# Substitutions in a nanobody against an integration host factor-like domain

The target was an integration host factor-like helix-two turn-helix domain-containing protein.

Target sequence: MGPMKKIPGQRSPVECARALDQALEAQRARTALVRAIKNGEVDCVQALERAARDALAGDMLAKDFLLALPGVGPAQTAKLMTKLGLSDTRRLRSLAPVQRELIGAAVRS

Starting nanobody, numbered sequentially: DVQLVESGGGLVQAGGSLRLSCAASGFTFGNYAMYWGRQAPGKGREWVSGILWDGDYTAYAKSVKGRFTISRDNAKNTLYLQMNNLKPEDTALYYCARLKYFDPGADYWGQGTQVTVSS

Predicted complex (target, then binder):
């Protein structure tokens, strides 16, 4: 049987392996960001500033970032998303500097 | 249409105070986070202070923290900036801006009000 031709829109095995590696690296970057907050290495604003400079951490959804913070559950996350005017698709890298500071203020209180 | 009209600027001596106002119309003011920005001659725009729509949380740039106070009156559709202990480096065109709900790069902002602080 000869080599299988690529179907339009279908990923090759090499493309699938790269996508998996990128997804695992992105998950590690997100986990490292959240752990730095929990360990006291950075506060919320500093974490958001790091995410603005890191392509992998910057792809994290703002909703998922808030959910991962200590003491912030689903109900408080939903309330903060509404108060901050953030859609469920907002990524950390797209936050304006004033929005990062407002998130920090809201989380500290 | 969205309009933001700043007022309250002027010439003031160093150490003095000014209170800026921003009258908002053409949108539901109480549904939006707002901020003040400024632009000094020959320099880029910088954010100064921000506030959530219900006023519960505020943020300040390091250069103005402790001297400036942002507030809002949603019944009057008005945003305020109380500026105390003004310094010559505070000289700038001050503008209010609305943070767009889904896109931080597409702000609406006013024409601004000039603040000039003499030494």
């Amino acid at each position: 049987m000869g080599p299988m031709k690529k179907i339009p829109g279908q990923r090759s095995p090499v493309e699938c392996a790269r996508a998996l590696d990128q997804a695992l690296e992105a998950q590690r970057a997100r986990t490292a960001l959240v752990r730095a907050i929990k360990n006291g290495e950075v506060d919320c604003v500093q974490a958001l500033e790091r995410a603005a400079r890191d392509a992998l951490a910057g792809d994290m959804l703002a909703k998922d970032f808030l959910l991962a913070l200590p003491g912030v559950g689903p109900a408080q996350t939903a309330k903060l998303m509404t108060k901050l005017g953030l859609s469920d698709t907002r990524r950390l890298r797209s936050l304006a500097p004033v929005q990062r500071e407002l998130i920090g203020a809201a989380v500290r209180s | 249409d969205v309009q933001l009209v700043e007022s309250g600027g002027g010439l003031v001596q160093a150490g003095g105070s000014l209170r800026l106002s921003c009258a908002a119309s053409g949108f539901t003011f109480g549904n939006y986070a707002m901020y003040w920005g400024r632009q000094a001659p020959g320099k880029g725009r910088e954010w100064v202070s921000g506030i959530l729509w219900d006023g519960d949380y505020t943020a300040y740039a390091k250069s103005v923290k402790g001297r400036f106070t942002i507030s809002r009156d949603n019944a009057k559709n008005t945003l305020y900036l109380q500026m105390n202990n003004l310094k010559p480096e505070d000289t700038a065109l001050y503008y209010c801006a609305r943070l767009k709900y889904f896109d931080p790069g597409a702000d609406y902002w006013g024409q601004g009000t000039q603040v000039t602080v003499s030494s």

All structures and binding outcomes were predicted by computation, and none was measured.

## CDR2 and the base of CDR3

In trial 1, the L52R variant was predicted to bind less tightly than the starting design. Leu52 in the binder's CDR2 had rested against target Lys83, Leu84 and Leu102, whereas the arginine variant could not be placed reliably. A long, positive side chain probably suited neither the two leucines nor the neighbouring lysine.

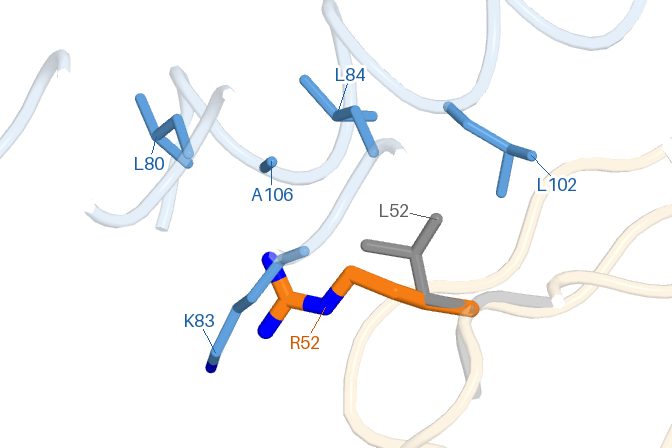
L52R overlaid on the earlier pose, with the old side chain in gray, the new one in orange, and target residues including Lys83, Leu84 and Leu102 in blue. Here and below, any dashes link polar atoms that lie close in one sampled model; the text counts only contacts that most of the models share.

In trial 2, predicted binding after K100G was better than that of the starting design. Lys100 in CDR3 had only grazed target Arg90, but Gly100 formed a backbone hydrogen bond to it. Binder Tyr101 also gained packing against target Leu86 and backbone hydrogen bonding to Ser87, while binder Trp53 lost contact with target Thr82. Removing a positive charge near the arginine, or freeing the backbone, may have let the loop settle closer. This variant became the current lead.

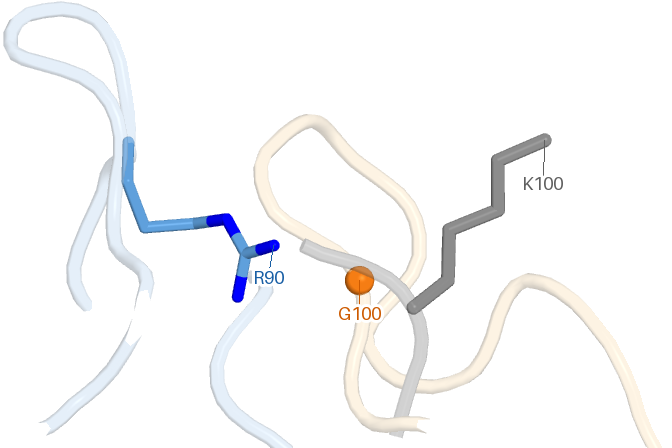
K100G beside target Arg90.

Trial 3 introduced D54G, which sharply lowered modelled affinity relative to the current lead. Asp54 in CDR2 had formed a salt bridge with target Lys83, and without it no dependable binding arrangement emerged. The charge pair was probably important, although glycine may also have loosened the loop.

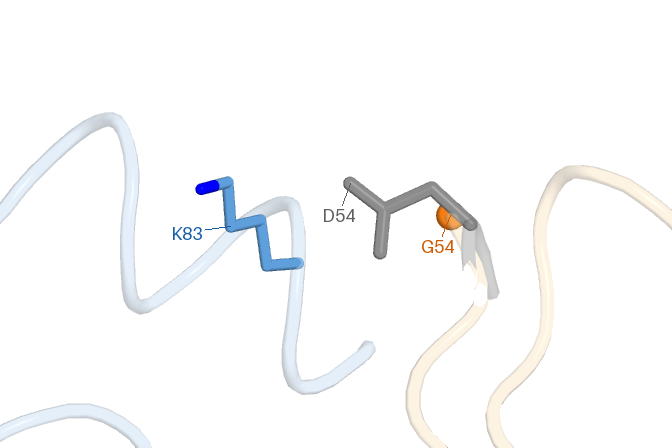
D54G beside target Lys83.

In trial 4, the D56Y+Y57F+G100V variant was expected to bind far less tightly than the current lead. Binder Asp56 had also paired with target Lys83, binder Tyr57 had lain against target Ala105, Ala106 and Ser109 with a hydrogen bond to the serine, and binder Gly100 had bonded to target Arg90. The variant's position on the target was uncertain. The lost charge, the lost hydroxyl and the more restricted backbone could each have contributed.

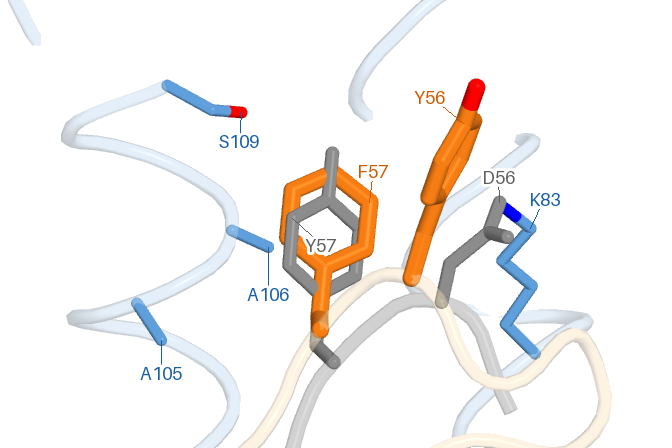
Y57F and D56Y with target Lys83, Ala105, Ala106 and Ser109.

In trial 5, computed binding after G50L was much worse than that of the current lead. Gly50 in CDR2 had sat just within reach of target Val98 and Leu102. Although leucine matched these hydrophobic neighbours chemically, no convincing complex was obtained, suggesting that there was too little room for it.

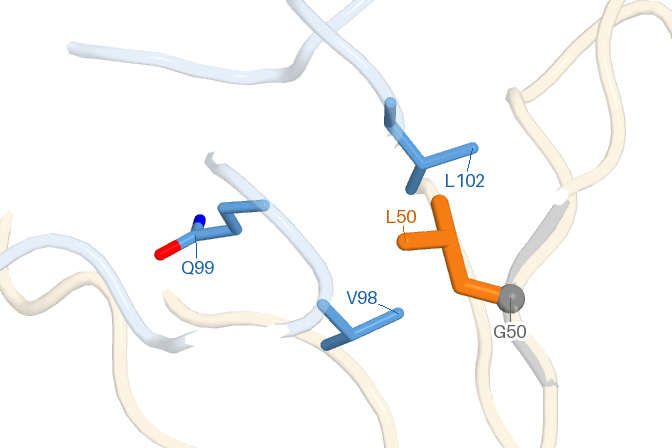
G50L overlaid on the earlier pose, with target Val98, Gln99 and Leu102.

## The CDR3 flank and the face against target Lys83 and Val98

Trial 6 introduced A106P, which lowered predicted affinity relative to the current lead. Neither residue at this CDR3 position made lasting contact with the target, so the effect was presumably transmitted through loop shape. Hydrogen bonds from the binder's Phe102 backbone to target Arg90 and from binder Asp103 to target Ser94 disappeared. New contacts, including a bond from the Asp103 backbone to target Arg90 and packing of binder Pro104 against target Ser94, apparently did not compensate.

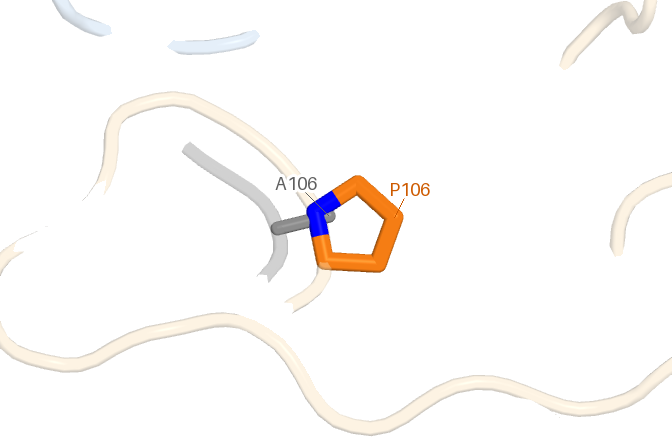
A106P, with no target residue near enough to be drawn.

In trial 7, the Y35S+L52K+D56E variant was predicted to bind far less tightly than the current lead. Tyr35 in CDR1 had contacted target Val98, while binder Leu52 had covered the target leucines and binder Asp56 had paired with target Lys83. The variant had no well-defined placement. Lysine at position 52 recalled the arginine of trial 1, but its effect could not be separated from losing the aromatic ring or lengthening the acid.

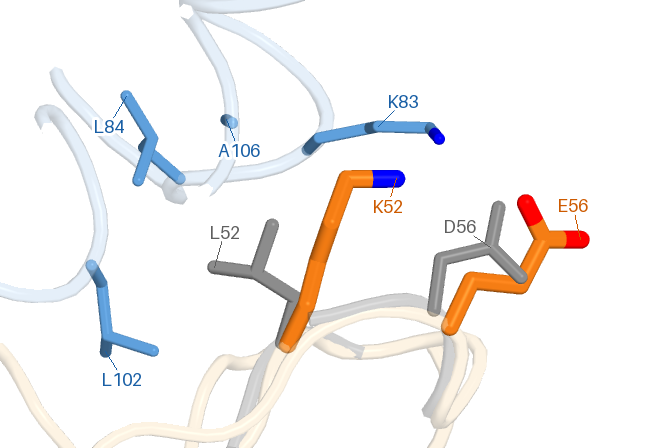
L52K and D56E overlaid on the earlier pose, with target Lys83, Leu84, Leu102 and Ala106.

In trial 8, modelled binding after G50I was much worse than that of the current lead. Binder Gly50 had fitted next to target Val98 and Leu102, but isoleucine, like leucine, left the docking unresolved. The same result from two differently branched side chains strengthened the case for crowding.

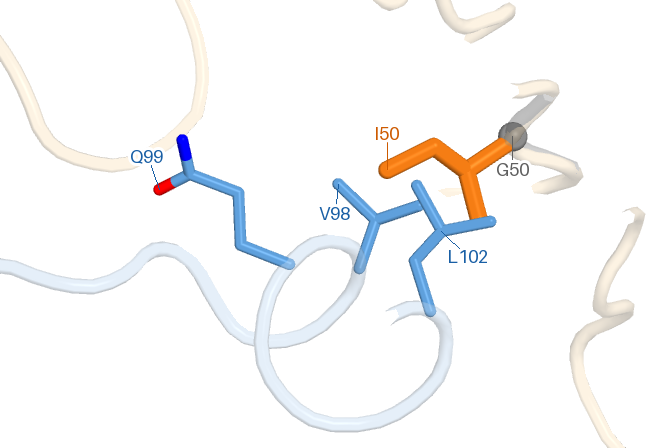
G50I overlaid on the earlier pose, with target Val98, Gln99 and Leu102.

Trial 9 introduced D56W, which greatly lowered expected affinity relative to the current lead. A bulky, neutral ring replaced the carboxylate that had bridged to target Lys83, and no reliable complex resulted. Together with D54G, this suggested that both binder aspartates helped to hold that lysine.

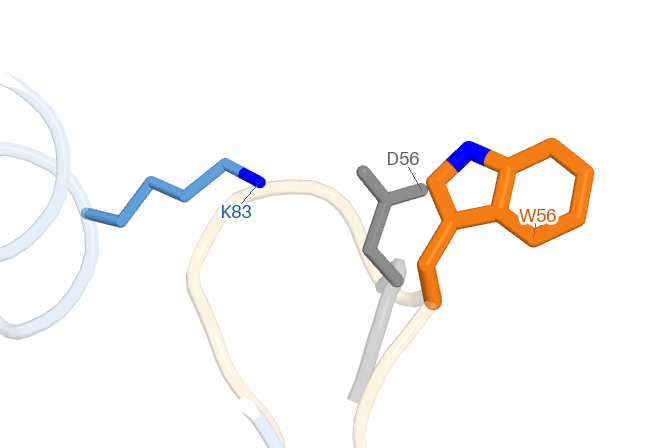
D56W beside target Lys83.

Taken alone, the L99A variant of trial 10 was predicted to bind far less tightly than the current lead. Leu99 in CDR3 had packed against Val98 and Gln99 on a target helix. The alanine variant could not be positioned with confidence, plausibly because a methyl group was too short to supply that packing.

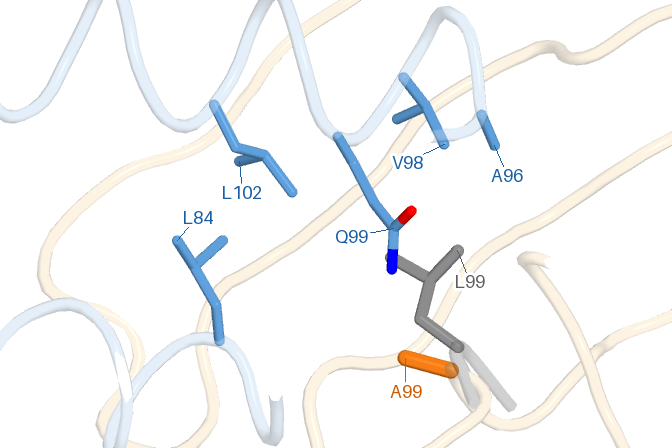
L99A among target Leu84, Ala96, Val98, Gln99 and Leu102.

## The CDR2 tip

In trial 11, predicted binding after W53N was much better than that of the current lead. Binder Trp53 had simply leaned on target Lys83, whereas Asn53 kept that contact and added a hydrogen bond between the two backbones. Binder Ala33 and Asp54 gained packing against target Leu84 and Lys83, respectively, although some CDR3 hydrogen bonding and the contact of framework Trp47 with target Pro97 were lost. Removing the large indole may have let CDR2 approach more closely. The current lead now carried K100G+W53N.

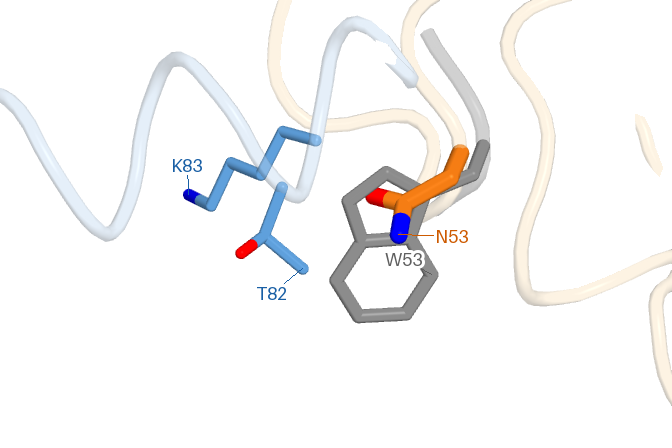
W53N with target Thr82 and Lys83.

Trial 12 introduced N53P, which neither raised nor lowered computed affinity appreciably. Binder Pro53 still touched target Lys83 but lacked the backbone hydrogen bond, and binder Trp47 regained target Pro97. The preceding gain therefore seemed to owe more to removing tryptophan than to that particular bond. The current lead kept Asn53.

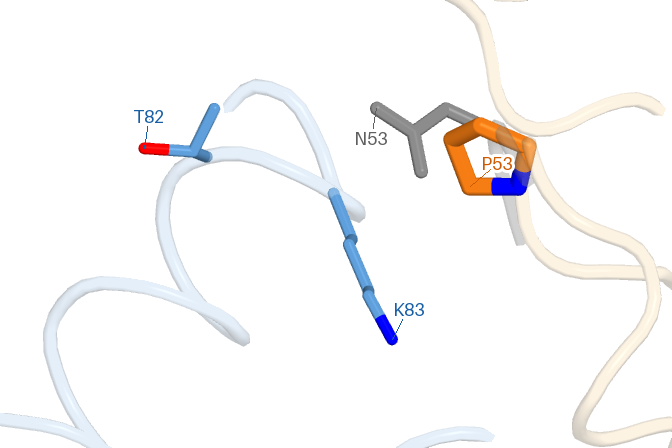
N53P with target Thr82 and Lys83.

## CDR3 along the target loop

In trial 13, the Y101S variant was expected to bind about as tightly as the current lead. Binder Tyr101 had lain along target Gly85, Leu86 and Ser87, with backbone hydrogen bonds to Ser87 and Arg90. Serine only brushed these residues, but a new salt bridge between binder Asp103 and target Arg90 may have offset the loss. The substitution was not retained.

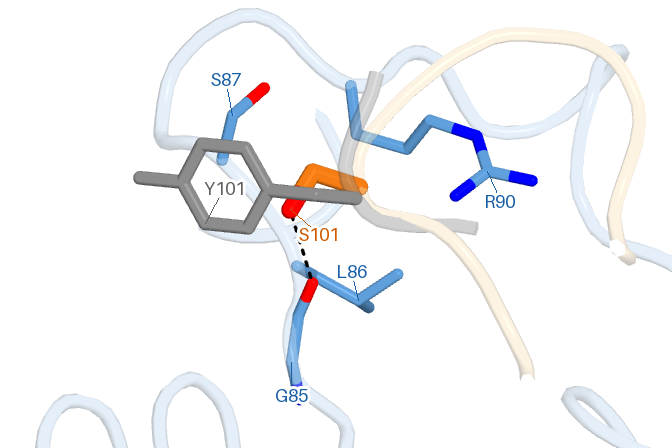
Y101S with target Gly85, Leu86, Ser87 and Arg90.

In trial 14, modelled binding after P104T was on par with that of the current lead. Packing of binder Pro104 against target Ser94 gave way to backbone hydrogen bonds from binder Thr104 and Phe102 to target Arg90. The exchange appeared roughly even, and proline was kept.

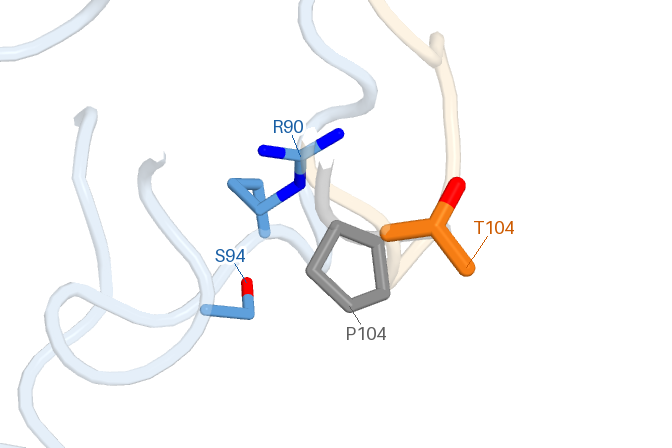
P104T with target Arg90 and Ser94.

Trial 15 introduced F102Q, which left predicted affinity about the same. Binder Phe102 had rested on target Ser87, whereas Gln102 bonded through its backbone to target Arg90. An aromatic ring thus seemed dispensable beside this polar loop. The current lead was unchanged.

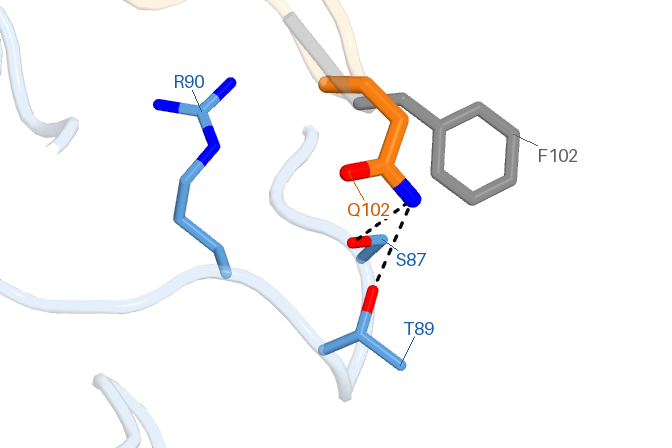
F102Q with target Ser87, Thr89 and Arg90.

## CDR2 and CDR3 across the site

In trial 16, the D54Y+L99S+D103F variant was predicted to bind far less tightly than the current lead. It lacked both the aspartate that had paired with target Lys83 and the leucine that had met target Val98 and Gln99, while binder Asp103 had made only marginal contact with target Arg90. No trustworthy arrangement was found. Earlier single substitutions pointed to positions 54 and 99, but this trial could not apportion the loss.

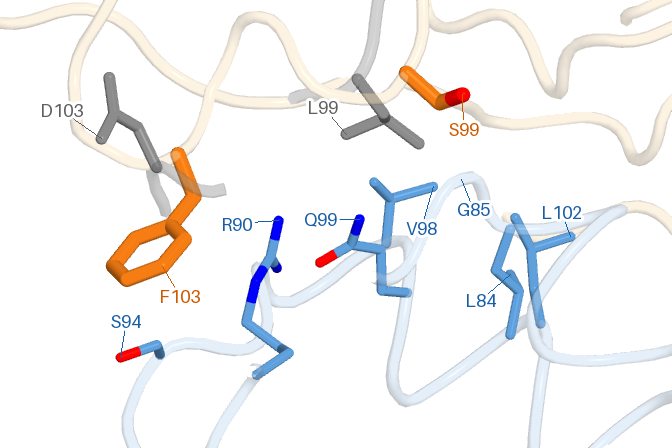
L99S and D103F with target residues including Arg90, Ser94, Val98 and Gln99.

In trial 17, computed binding after L52S+N53K+Y101P was better than that of the current lead. Binder Ser52 gave up most of the leucine's packing. Binder Lys53 preserved the contacts with target Lys83 and also reached Thr82, packing against it and hydrogen bonding to its backbone. Binder Pro101 maintained backbone bonding to target Ser87 and Arg90 without the tyrosine's packing. Nearby, binder Tyr57 traded target Ala105 and Ser109 for Leu80 and Lys83.

A smaller residue at position 52 may have let CDR2 shift, and proline may have stiffened CDR3 in a suitable shape, but no substitution could be credited individually. All three were carried into the current lead.

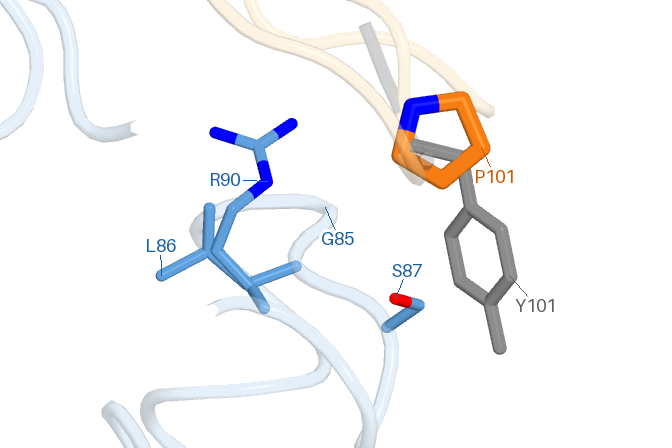
Y101P with target Gly85, Leu86, Ser87 and Arg90.

Trial 18 introduced L99A into this new background, and predicted affinity fell far below that of the current lead. Binder Ala99 made no persistent target contact where leucine had engaged Val98 and Gln99. A new hydrogen bond from binder Tyr35 to target Gln99 and packing of binder Ser52 against target Lys83 did not appear to make up for it. Leu99 was retained.

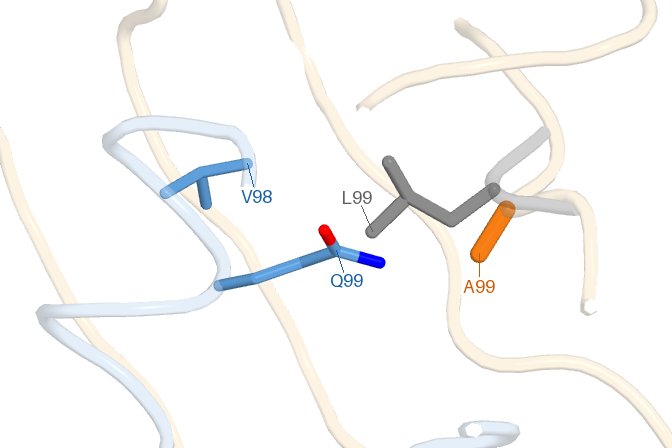
L99A with target Val98 and Gln99.

## The complete interface

The best design came from trial 17. It carried L52S+W53K+K100G+Y101P relative to the starting nanobody and was predicted to bind far better.

Final sequence: DVQLVESGGGLVQAGGSLRLSCAASGFTFGNYAMYWGRQAPGKGREWVSGISKDGDYTAYAKSVKGRFTISRDNAKNTLYLQMNNLKPEDTALYYCARLGPFDPGADYWGQGTQVTVSS

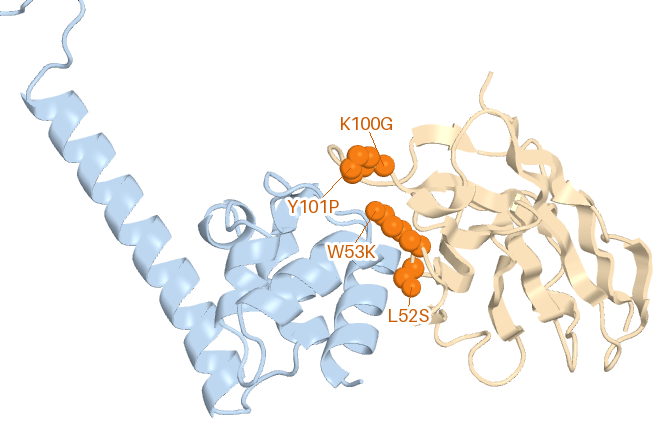
The whole final complex, with the target in pale blue, the binder in pale orange, and side chains that differ from the start as orange spheres.

The predictions favored a binder that held target Lys83 with Asp54 and Asp56, packed Leu99 against target Val98 and Gln99, and kept glycine at position 50. Binder Tyr35, Trp47, Tyr57 and Ala59 completed the contact with the target helices, although none was tested alone. At binder position 53, asparagine or proline was preferred to tryptophan, and lysine did well alongside Ser52 and Pro101.

Along target Ser87 and Arg90, the predictions favored hydrogen bonds from the CDR3 backbone, with glycine at position 100 and some freedom of side chain at positions 101, 102 and 104. They disfavored removing either CDR2 aspartate, shortening Leu99, adding bulk at position 50, placing a long positive side chain at position 52, and introducing proline at position 106 of the binder.